Substitutions in a nanobody against a DUF7123 domain-containing protein

The target is a DUF7123 domain-containing protein from Methanomicrobiales.

Target sequence: MVSDLELQTTAYNSTQQRIINYLKAGVSSGTRFFKAKYIAKELGISSRAVGTNLALLAEKCLELEIVQWGYSTSTTWMVKARQYLN

Starting nanobody, numbered sequentially along the chain: EVQLVESGGGLVQPGGSLRLSCAASGRSFEIFDAAWYRQAPGKGRELVAGIDDDHDTDYADSVKGRFTISRDNAKNTLYLQMNSLRPEDTAVYYCVAIVEDLSRRRRGDGLYDEYWGQGTLVTVSS

Folding the sequences together gives this model.
């Protein structure tokens, strides 16, 4: 059963969904650290677009916990699955 | 697996300088991102400075202009040059690195792990 809050925060645009799918594949294979520039190269979108969408997803993604590693200018992100949305 | 070992800590007077080193050792690895953290007595661990694989750097506001992070990839060694030291800089300093396992690179999934050193103590006092 999906809550009203989850419905309000789970609408992802196509770019965000592609990023989520990429992150989920990496997490499933055991990695927890991702660099925005390598995500950008793999998906064929700009690094700026990846960084912007990762910041948005860090606040709203229900499937993944997404946290910037290090400083605010870091382009490395820690990602893991959230345990509560099965 | 990769091991990080810090050195260069010690006792120094206010206004003095120290250079910390962090040597990485292991099999078939590359250092991706790295940083120095510190933990003062009775406080939480805080980020001091970071450097990525393109040599882009960032610093905590409290150390900007006084500390310089650098790396020598040929030696797998990180450095923190600390100038104009203050009593508030007294802490255990830790290096940390995000390391790529080169034995898995052909898989294309970018498997990276975080490794921490054991720390080196810096004491700044008269």
């Amino acid at each position: 059963m999906v809550s009203d809050l989850e419905l309000q925060t789970t609408a992802y645009n196509s770019t965000q969904q592609r990023i989520i799918n990429y992150l989920k594949a990496g997490v499933s294979s055991g990695t927890r650290f991702f660099k925005a520039k390598y995500i950008a190269k793999e998906l064929g979108i700009s690094s700026r677009a990846v960084g912007t969408n990762l910041a948005l997803l860090a606040e709203k993604c229900l499937e993944l916990e997404i946290v910037q590693w290090g400083y605010s200018t870091s382009t490395t992100w820690m990602v893991k699955a959230r345990q509560y949305l099965n | 697996e990769v091991q990080l070992v810090e050195s260069g800590g010690g006792l120094v007077q206010p206004g003095g300088s120290l250079r910390l080193s962090c040597a990485a050792s292991g099999r078939s690895f590359e250092i991706f991102d790295a940083a120095w953290y510190r933990q003062a007595p009775g406080k939480g661990r805080e980020l001091v400075a970071g450097i990525d694989d393109d040599h882009d750097t960032d610093y905590a506001d409290s150390v900007k202009g006084r500390f310089t992070i650098s790396r020598d990839n040929a030696k797998n060694t990180l450095y923190l040059q600390m100038n104009s030291l203050r009593p508030e800089d007294t802490a255990v300093y830790y290096c940390v690195a995000i390391v790529e396992d080169l034995s898995r690179r052909r898989r294309g999934d970018g498997l990276y792990d975080e490794y921490w050193g054991q720390g080196t103590l810096v004491t700044v006092s008269s």

Every structure and binding outcome here is computed rather than measured.

1. The first step is Ala35Ser + Asp53Ile. Ala35 in CDR1 grazes target Trp69, and Asp53 in CDR2 forms salt bridges with target Lys35 and Lys37. As a result of the pair, predicted affinity is lost. No reliable pose emerges. Removing a charge beside the lysines is a plausible cause, though the substitutions are not tested separately.

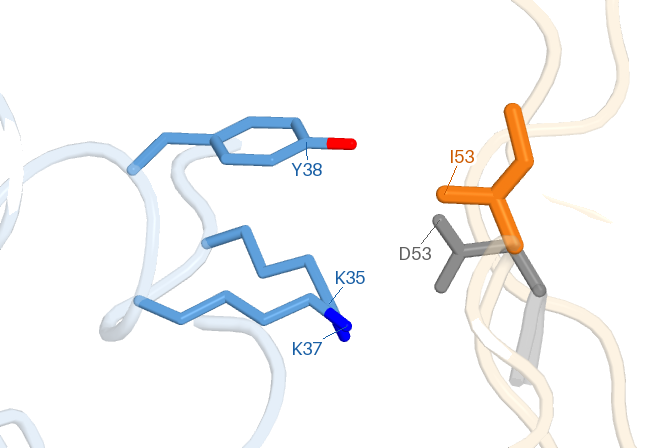
Asp53Ile, old side chain gray and new one orange, with target Lys35, Lys37 and Tyr38 in blue. These views use one predicted model apiece and draw its polar contacts as dashes; the discussion ignores those that don't recur across predictions.

2. Asp33Gly removes a CDR1 side chain that pairs with target Lys35, rests against Trp69 and hydrogen-bonds to Thr76. The variant is a looser predicted binder than the parent sequence. Its placement is uncertain, but glycine cannot supply those side-chain interactions, which probably explains the drop.

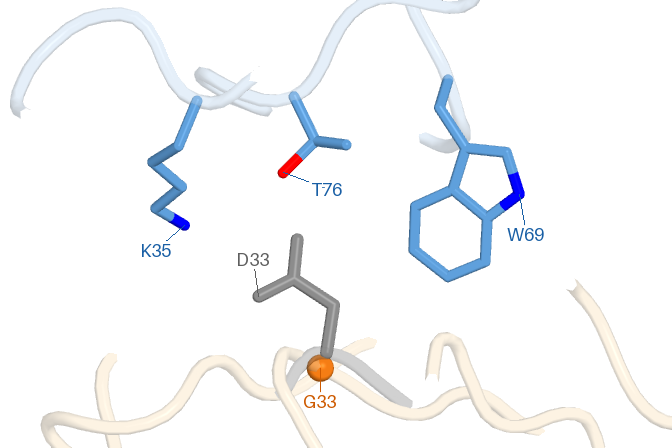
Asp33Gly laid onto the earlier pose, with target Lys35, Trp69 and Thr76.

3. In Asp52Phe + Glu114Phe, Asp52 of CDR2 has no consistent partner, while Glu114 of CDR3 lies against target Phe33 and hydrogen-bonds to Trp69. The variant likely ranks below the parent sequence. It cannot be placed with confidence; losing the hydrogen bond or adding bulk at either site could be responsible.

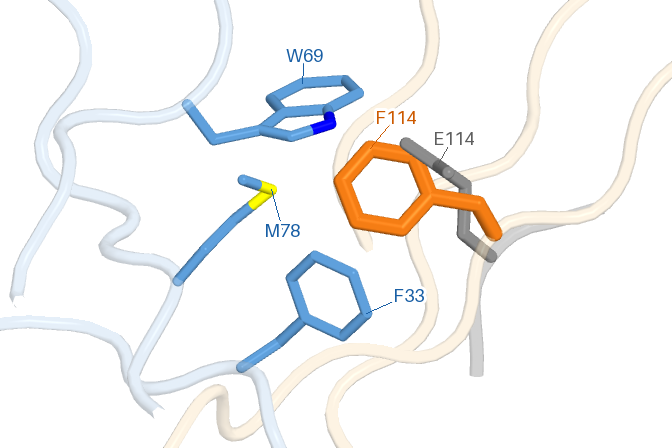
Glu114Phe laid onto the earlier pose, with target Phe33, Trp69 and Met78.

4. Asp113Phe changes a CDR3 residue that only brushes target Phe33. Computed affinity comes out even, and the parent sequence stays. The new ring also just skims Phe33, so it seems to add no useful packing.

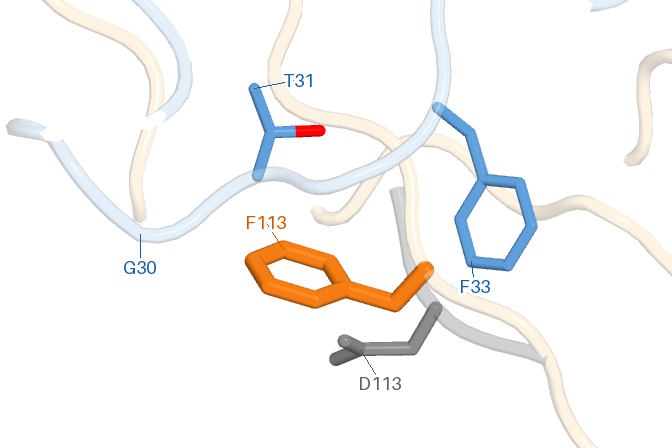
Asp113Phe with target Gly30, Thr31 and Phe33.

5. Next is Phe32Asn + Gly110Pro. Phe32 in CDR1 lies against target Lys35 and Tyr38, and Gly110 in CDR3 grazes target Thr31. Predicted affinity is gained, and both substitutions enter the parent sequence. Asn32 stays against Lys35, Pro110 takes over the Tyr38 contact, and binder Asp33 gains a hydrogen bond to the target's Thr76 backbone. Proline may also stiffen the loop, but neither substitution can be credited alone.

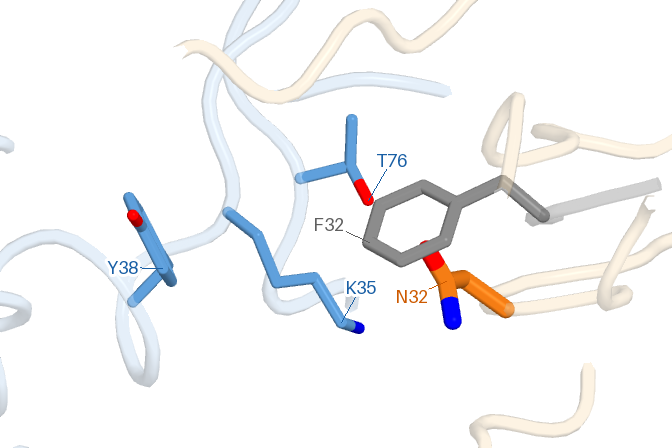
Phe32Asn with target Lys35, Tyr38 and Thr76.

6. Asp33Gln + Gly50Val is evaluated next. Asp33 now hydrogen-bonds along target Ser74, Thr75 and Thr76 besides engaging Lys35 and Trp69, while Gly50 in CDR2 brushes target Tyr71. The result is a looser modelled binder. Gln33 keeps Trp69, Ser74 and Thr76 but loses the salt bridge and backbone hydrogen bonds, and Val50 makes only glancing contacts. The missing carboxylate is the likelier cause, though valine may contribute.

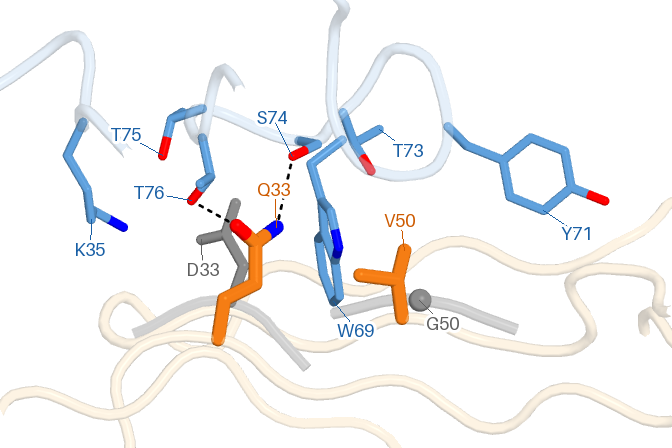
Asp33Gln + Gly50Val with target Lys35, Trp69, Tyr71, Ser74 and Thr76.

7. Ile98Met + Tyr112Trp alters CDR3, where Ile98 sits against target Phe33, Trp69 and Thr76, and Tyr112 against target Phe33 and Lys35. The variant is predicted to rank alongside the parent sequence and is not kept. Met98 has the same partners, and Trp112 also reaches target Tyr38. Hydrogen bonds elsewhere are both gained and lost, perhaps cancelling out.

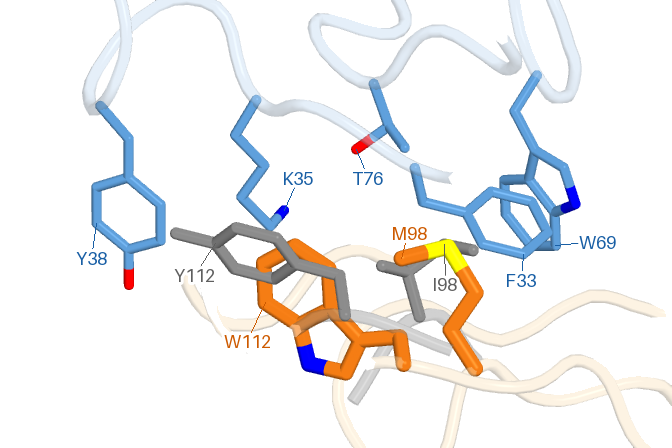
Ile98Met + Tyr112Trp with target Phe33, Lys35, Tyr38, Trp69 and Thr76.

8. Asp53Glu lengthens the acid that pairs with target Lys35 and Lys37. Predicted affinity comes out level, so Asp53 stays. Glutamate keeps the salt bridges, suggesting that charge matters more than reach beside these flexible lysines.

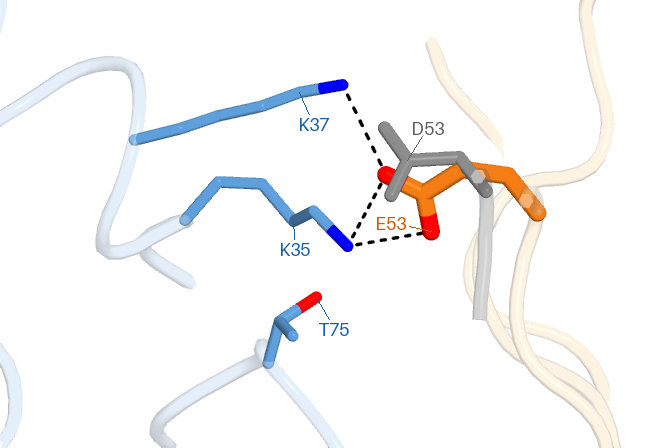
Asp53Glu with target Lys35, Lys37 and Thr75.

9. Asn32Trp puts a large ring where asparagine rests on target Lys35. Computed affinity is neither gained nor lost, and Asn32 stays. Tryptophan meets the same lysine, while binder Tyr112 loses its contact there and Asp33 loses its bond to the target's Thr76 backbone. The extra bulk appears to bring no net benefit.

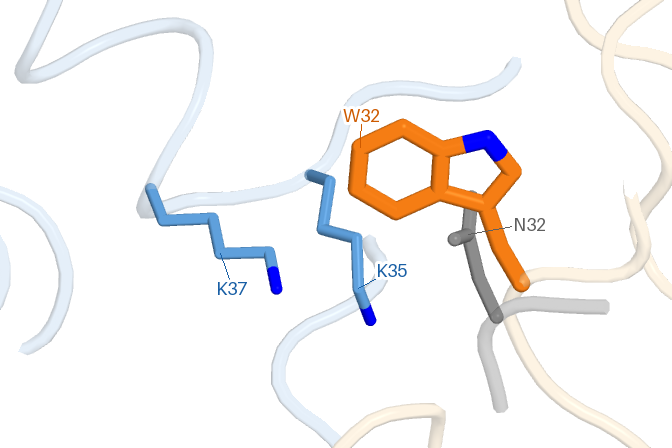
Asn32Trp with target Lys35 and Lys37.

10. Ile98Glu replaces the side chain lying against target Phe33, Trp69 and Thr76. The variant is a far looser predicted binder than the parent sequence. No dependable pose is found. Burying a charge against aromatic rings probably costs hydration with little in return.

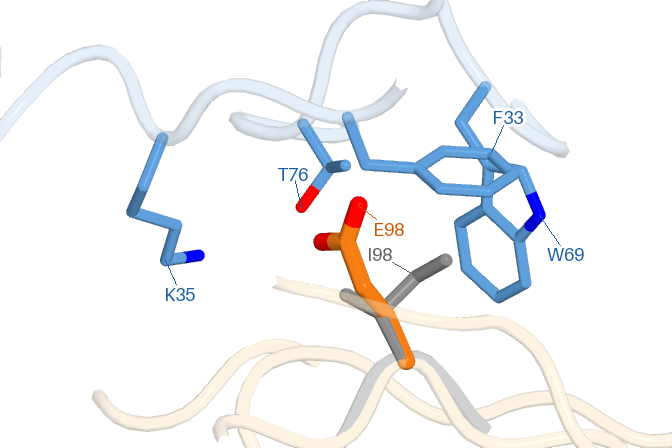
Ile98Glu laid onto the earlier pose, with target Phe33, Lys35, Trp69 and Thr76.

11. Asp33Met exchanges the acid that engages target Lys35, Trp69 and Ser74 through Thr76. The binder is expected to rank far below the parent sequence. Its pose is unresolved, but methionine is uncharged and a poor hydrogen-bond partner, so it presumably cannot sustain that polar network.

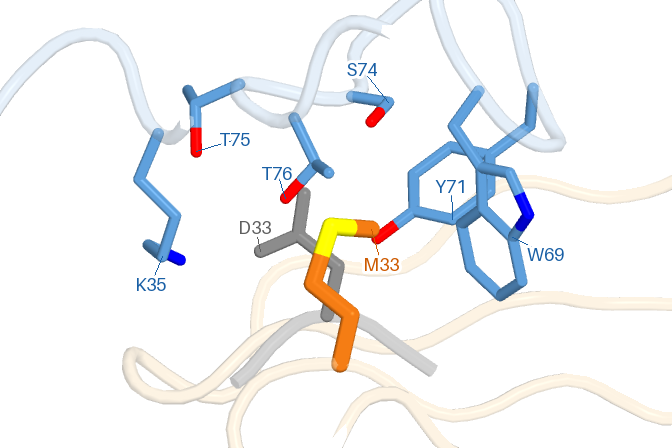
Asp33Met with target Lys35, Trp69, Ser74, Thr75 and Thr76.

12. Tyr112Leu swaps the ring against target Phe33 and Lys35 for a smaller aliphatic group. Modelled affinity comes out ahead, and Leu112 joins the parent sequence. Leucine keeps those partners and adds target Phe34. Binder Glu100 now packs against and hydrogen-bonds to target Tyr38, and binder Arg107 forms a salt bridge with target Glu42. A smaller side chain may let CDR3 settle more snugly.

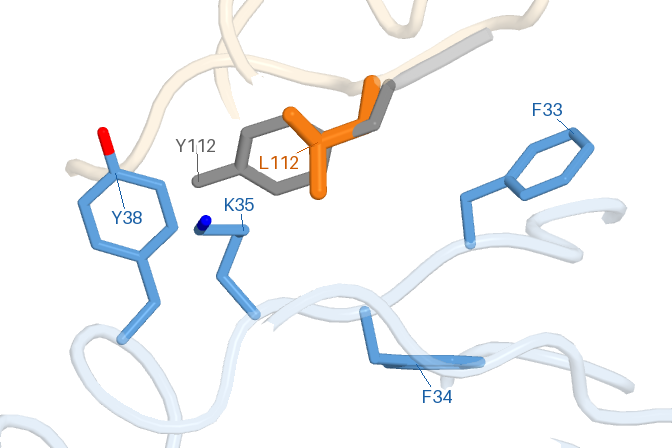
Tyr112Leu with target Phe33, Phe34, Lys35 and Tyr38.

13. Leu111Trp enlarges a CDR3 residue that now scarcely reaches target Thr31. Predicted affinity is essentially unchanged, and Leu111 stays. Tryptophan lies against target Gly30 and Thr31, but binder Asp109 loses its packing with target Tyr38 and its salt bridge to Lys41, possibly offsetting the gain.

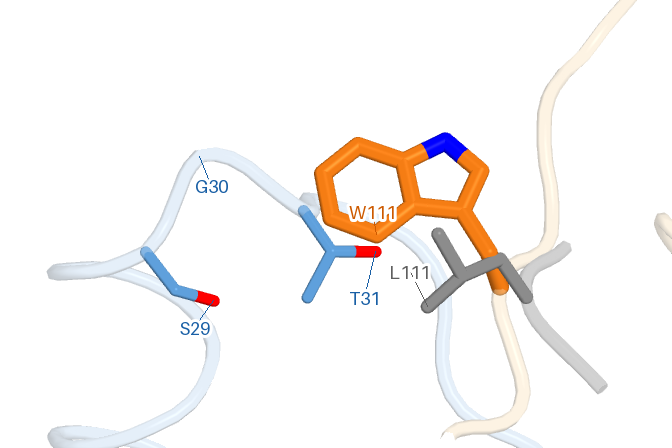
Leu111Trp with target Ser29, Gly30 and Thr31.

14. Ile98Leu moves a methyl branch in the side chain facing target Phe33, Trp69 and Thr76. The result is a far tighter predicted binder and becomes the parent sequence. Leucine keeps the aromatic partners and leaves Thr76. Binder Leu47, Asp54 and Asp58 gain contacts with target Gly70, Lys37 and Thr73 respectively, while some other hydrogen bonds to that 70s loop disappear. Since size and hydrophobicity hardly change, shape is the likely explanation.

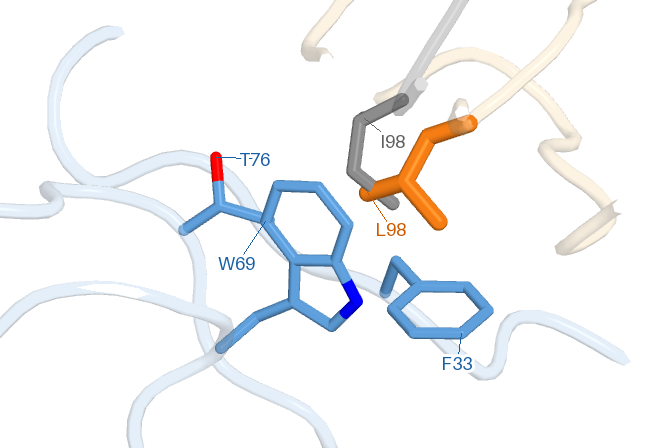
Ile98Leu with target Phe33, Trp69 and Thr76.

15. Leu98Tyr introduces a ring where leucine meets target Phe33 and Trp69. The variant is predicted to rank far below the parent sequence. The binder shifts, with Tyr98 leaving Phe33 to lie against target Trp69, Gly70 and Tyr71, and binder Asn32, Asp58 and Val96 all lose packing. Tyrosine seems too large for the site.

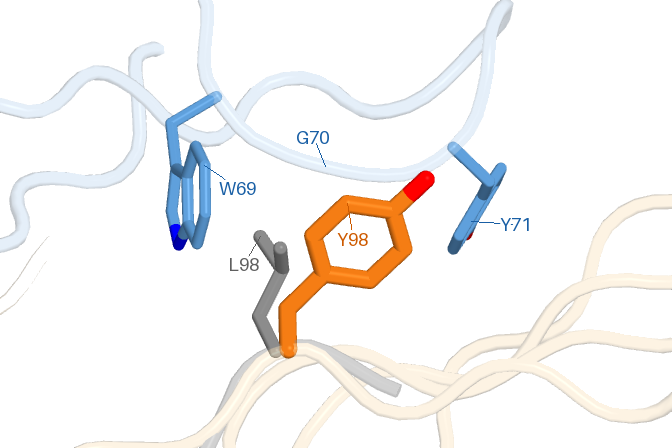
Leu98Tyr, with the old binder laid onto the new pose, beside target Trp69, Gly70 and Tyr71.

16. In Ala34Phe + Asp58Phe, Ala34 of CDR1 grazes target Trp69, while Asp58 of CDR2 rests on target Tyr71 and Thr73 and hydrogen-bonds to the latter. Computed affinity comes out far behind. The pose moves: Phe58 lands on Trp69, Phe34 hardly engages it, and binder Val96 and Asp109 lose contacts. Either new ring could be displacing the binder.

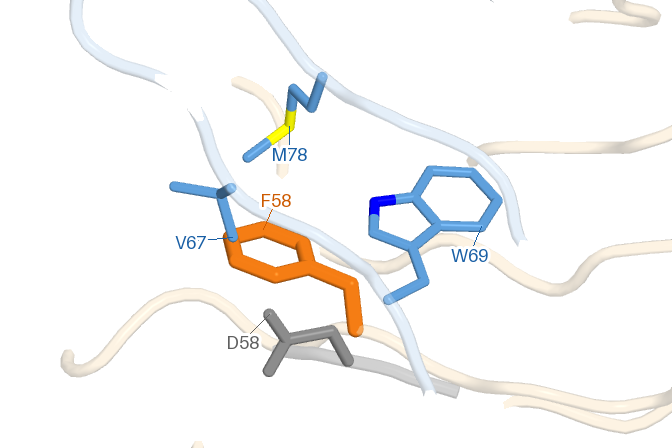
Asp58Phe, with the old binder laid onto the new pose, beside target Val67, Trp69 and Met78.

17. Asp52Gly removes a side chain that only skims target Thr75. Predicted affinity neither rises nor falls, and Asp52 stays. The glycine backbone hydrogen-bonds to target Tyr71, and binder Asp58 and Leu111 gain contacts, but Asp54 loses its salt bridge to target Lys37. The trade appears even.

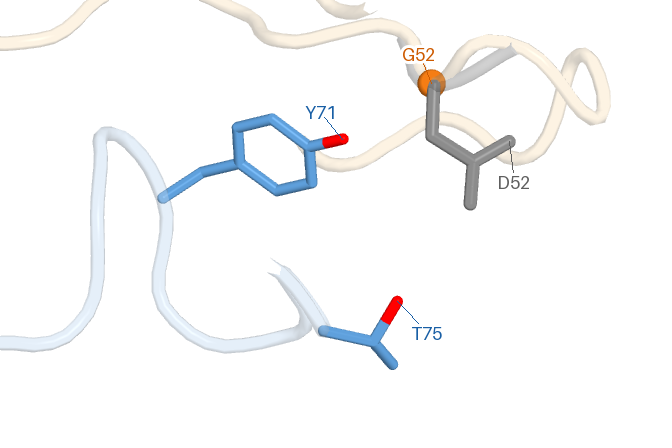
Asp52Gly with target Tyr71 and Thr75.

18. Gly108Ile + Asp109Phe changes neighbors in CDR3. Gly108 brushes target Tyr38, while Asp109 lies against target Phe34 and Tyr38 and hydrogen-bonds to Tyr22 and the Lys35 backbone. The result is a much looser modelled binder. Ile108 reaches target Tyr22 and Glu42, and Phe109 meets target Tyr22, Ala25, Gly26 and Phe34. These contacts apparently cannot make up for the lost aspartate hydrogen bonds or glycine flexibility, and binder Arg106 also loses its bond to target Thr31.

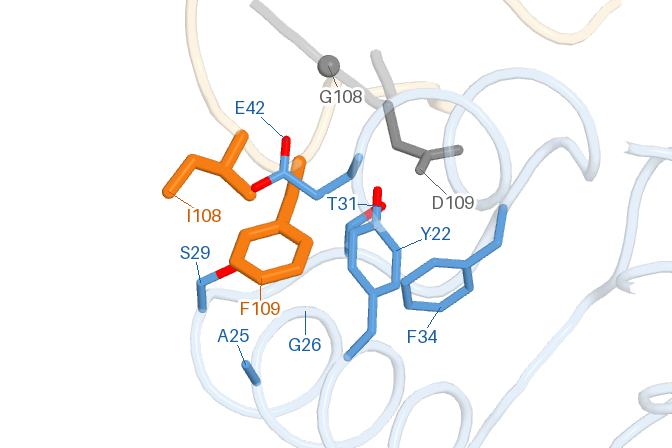
Gly108Ile + Asp109Phe with target Tyr22, Ala25, Gly26, Phe34 and Glu42.

19. Leu98Met places an unbranched chain where leucine contacts target Phe33 and Trp69. The variant is expected to rank far below the parent sequence. Methionine keeps those partners and adds Thr76, but the contacts gained elsewhere in step 14 vanish. That resembles the isoleucine arrangement, suggesting that leucine's shape seats the wider interface more favorably.

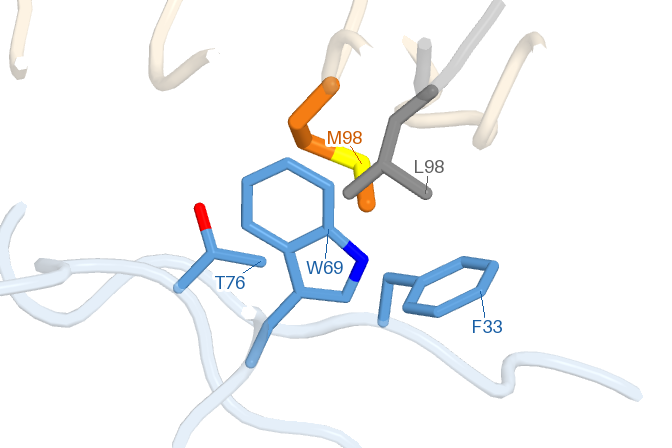
Leu98Met with target Phe33, Trp69 and Thr76.

The best design is the one from step 14, carrying Phe32Asn + Ile98Leu + Gly110Pro + Tyr112Leu. It is predicted to bind far better than the starting nanobody, and its interface is modelled with confidence.

Final sequence: EVQLVESGGGLVQPGGSLRLSCAASGRSFEINDAAWYRQAPGKGRELVAGIDDDHDTDYADSVKGRFTISRDNAKNTLYLQMNSLRPEDTAVYYCVALVEDLSRRRRGDPLLDEYWGQGTLVTVSS

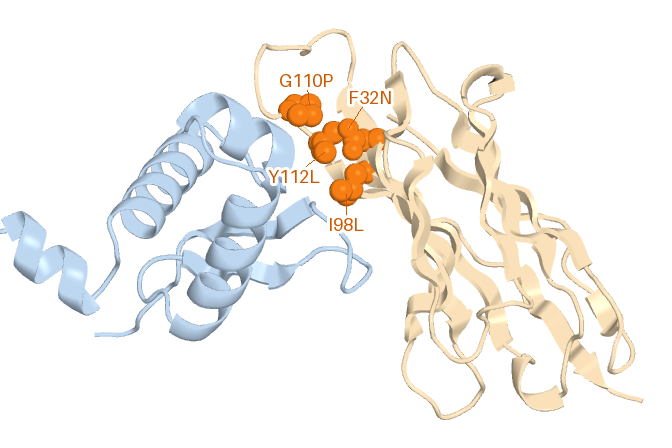
The final complex, target pale blue and binder pale orange, with side chains that differ from the start as orange spheres.

Against this target, the predictions favor closely fitted aliphatic side chains on its aromatic strand residues, surrounded by acids. Leucine is preferred at binder position 98, against target Phe33 and Trp69, where isoleucine, methionine, tyrosine and glutamate all fare much worse. Leucine also beats tyrosine at binder position 112, beside target Phe33. Binder Asn32 and Pro110 are favored as a pair, meeting target Lys35 and Tyr38. Binder Leu47 and Val96 add packing but are never varied.

Among the polar positions, the predictions favor keeping binder Asp33 for target Lys35 and Thr76, and either acid at position 53 for target Lys35 and Lys37. Binder Asp58, Asp109 and Glu114 also look worth keeping for their hydrogen bonds, although that evidence comes from paired substitutions. The changes to avoid are a charge or large ring at 98, a neutral residue at 33, and probably phenylalanine in place of those hydrogen-bonding acids. Aromatic substitutions at binder positions 32, 111 and 113 are tolerated where tested but bring no predicted gain.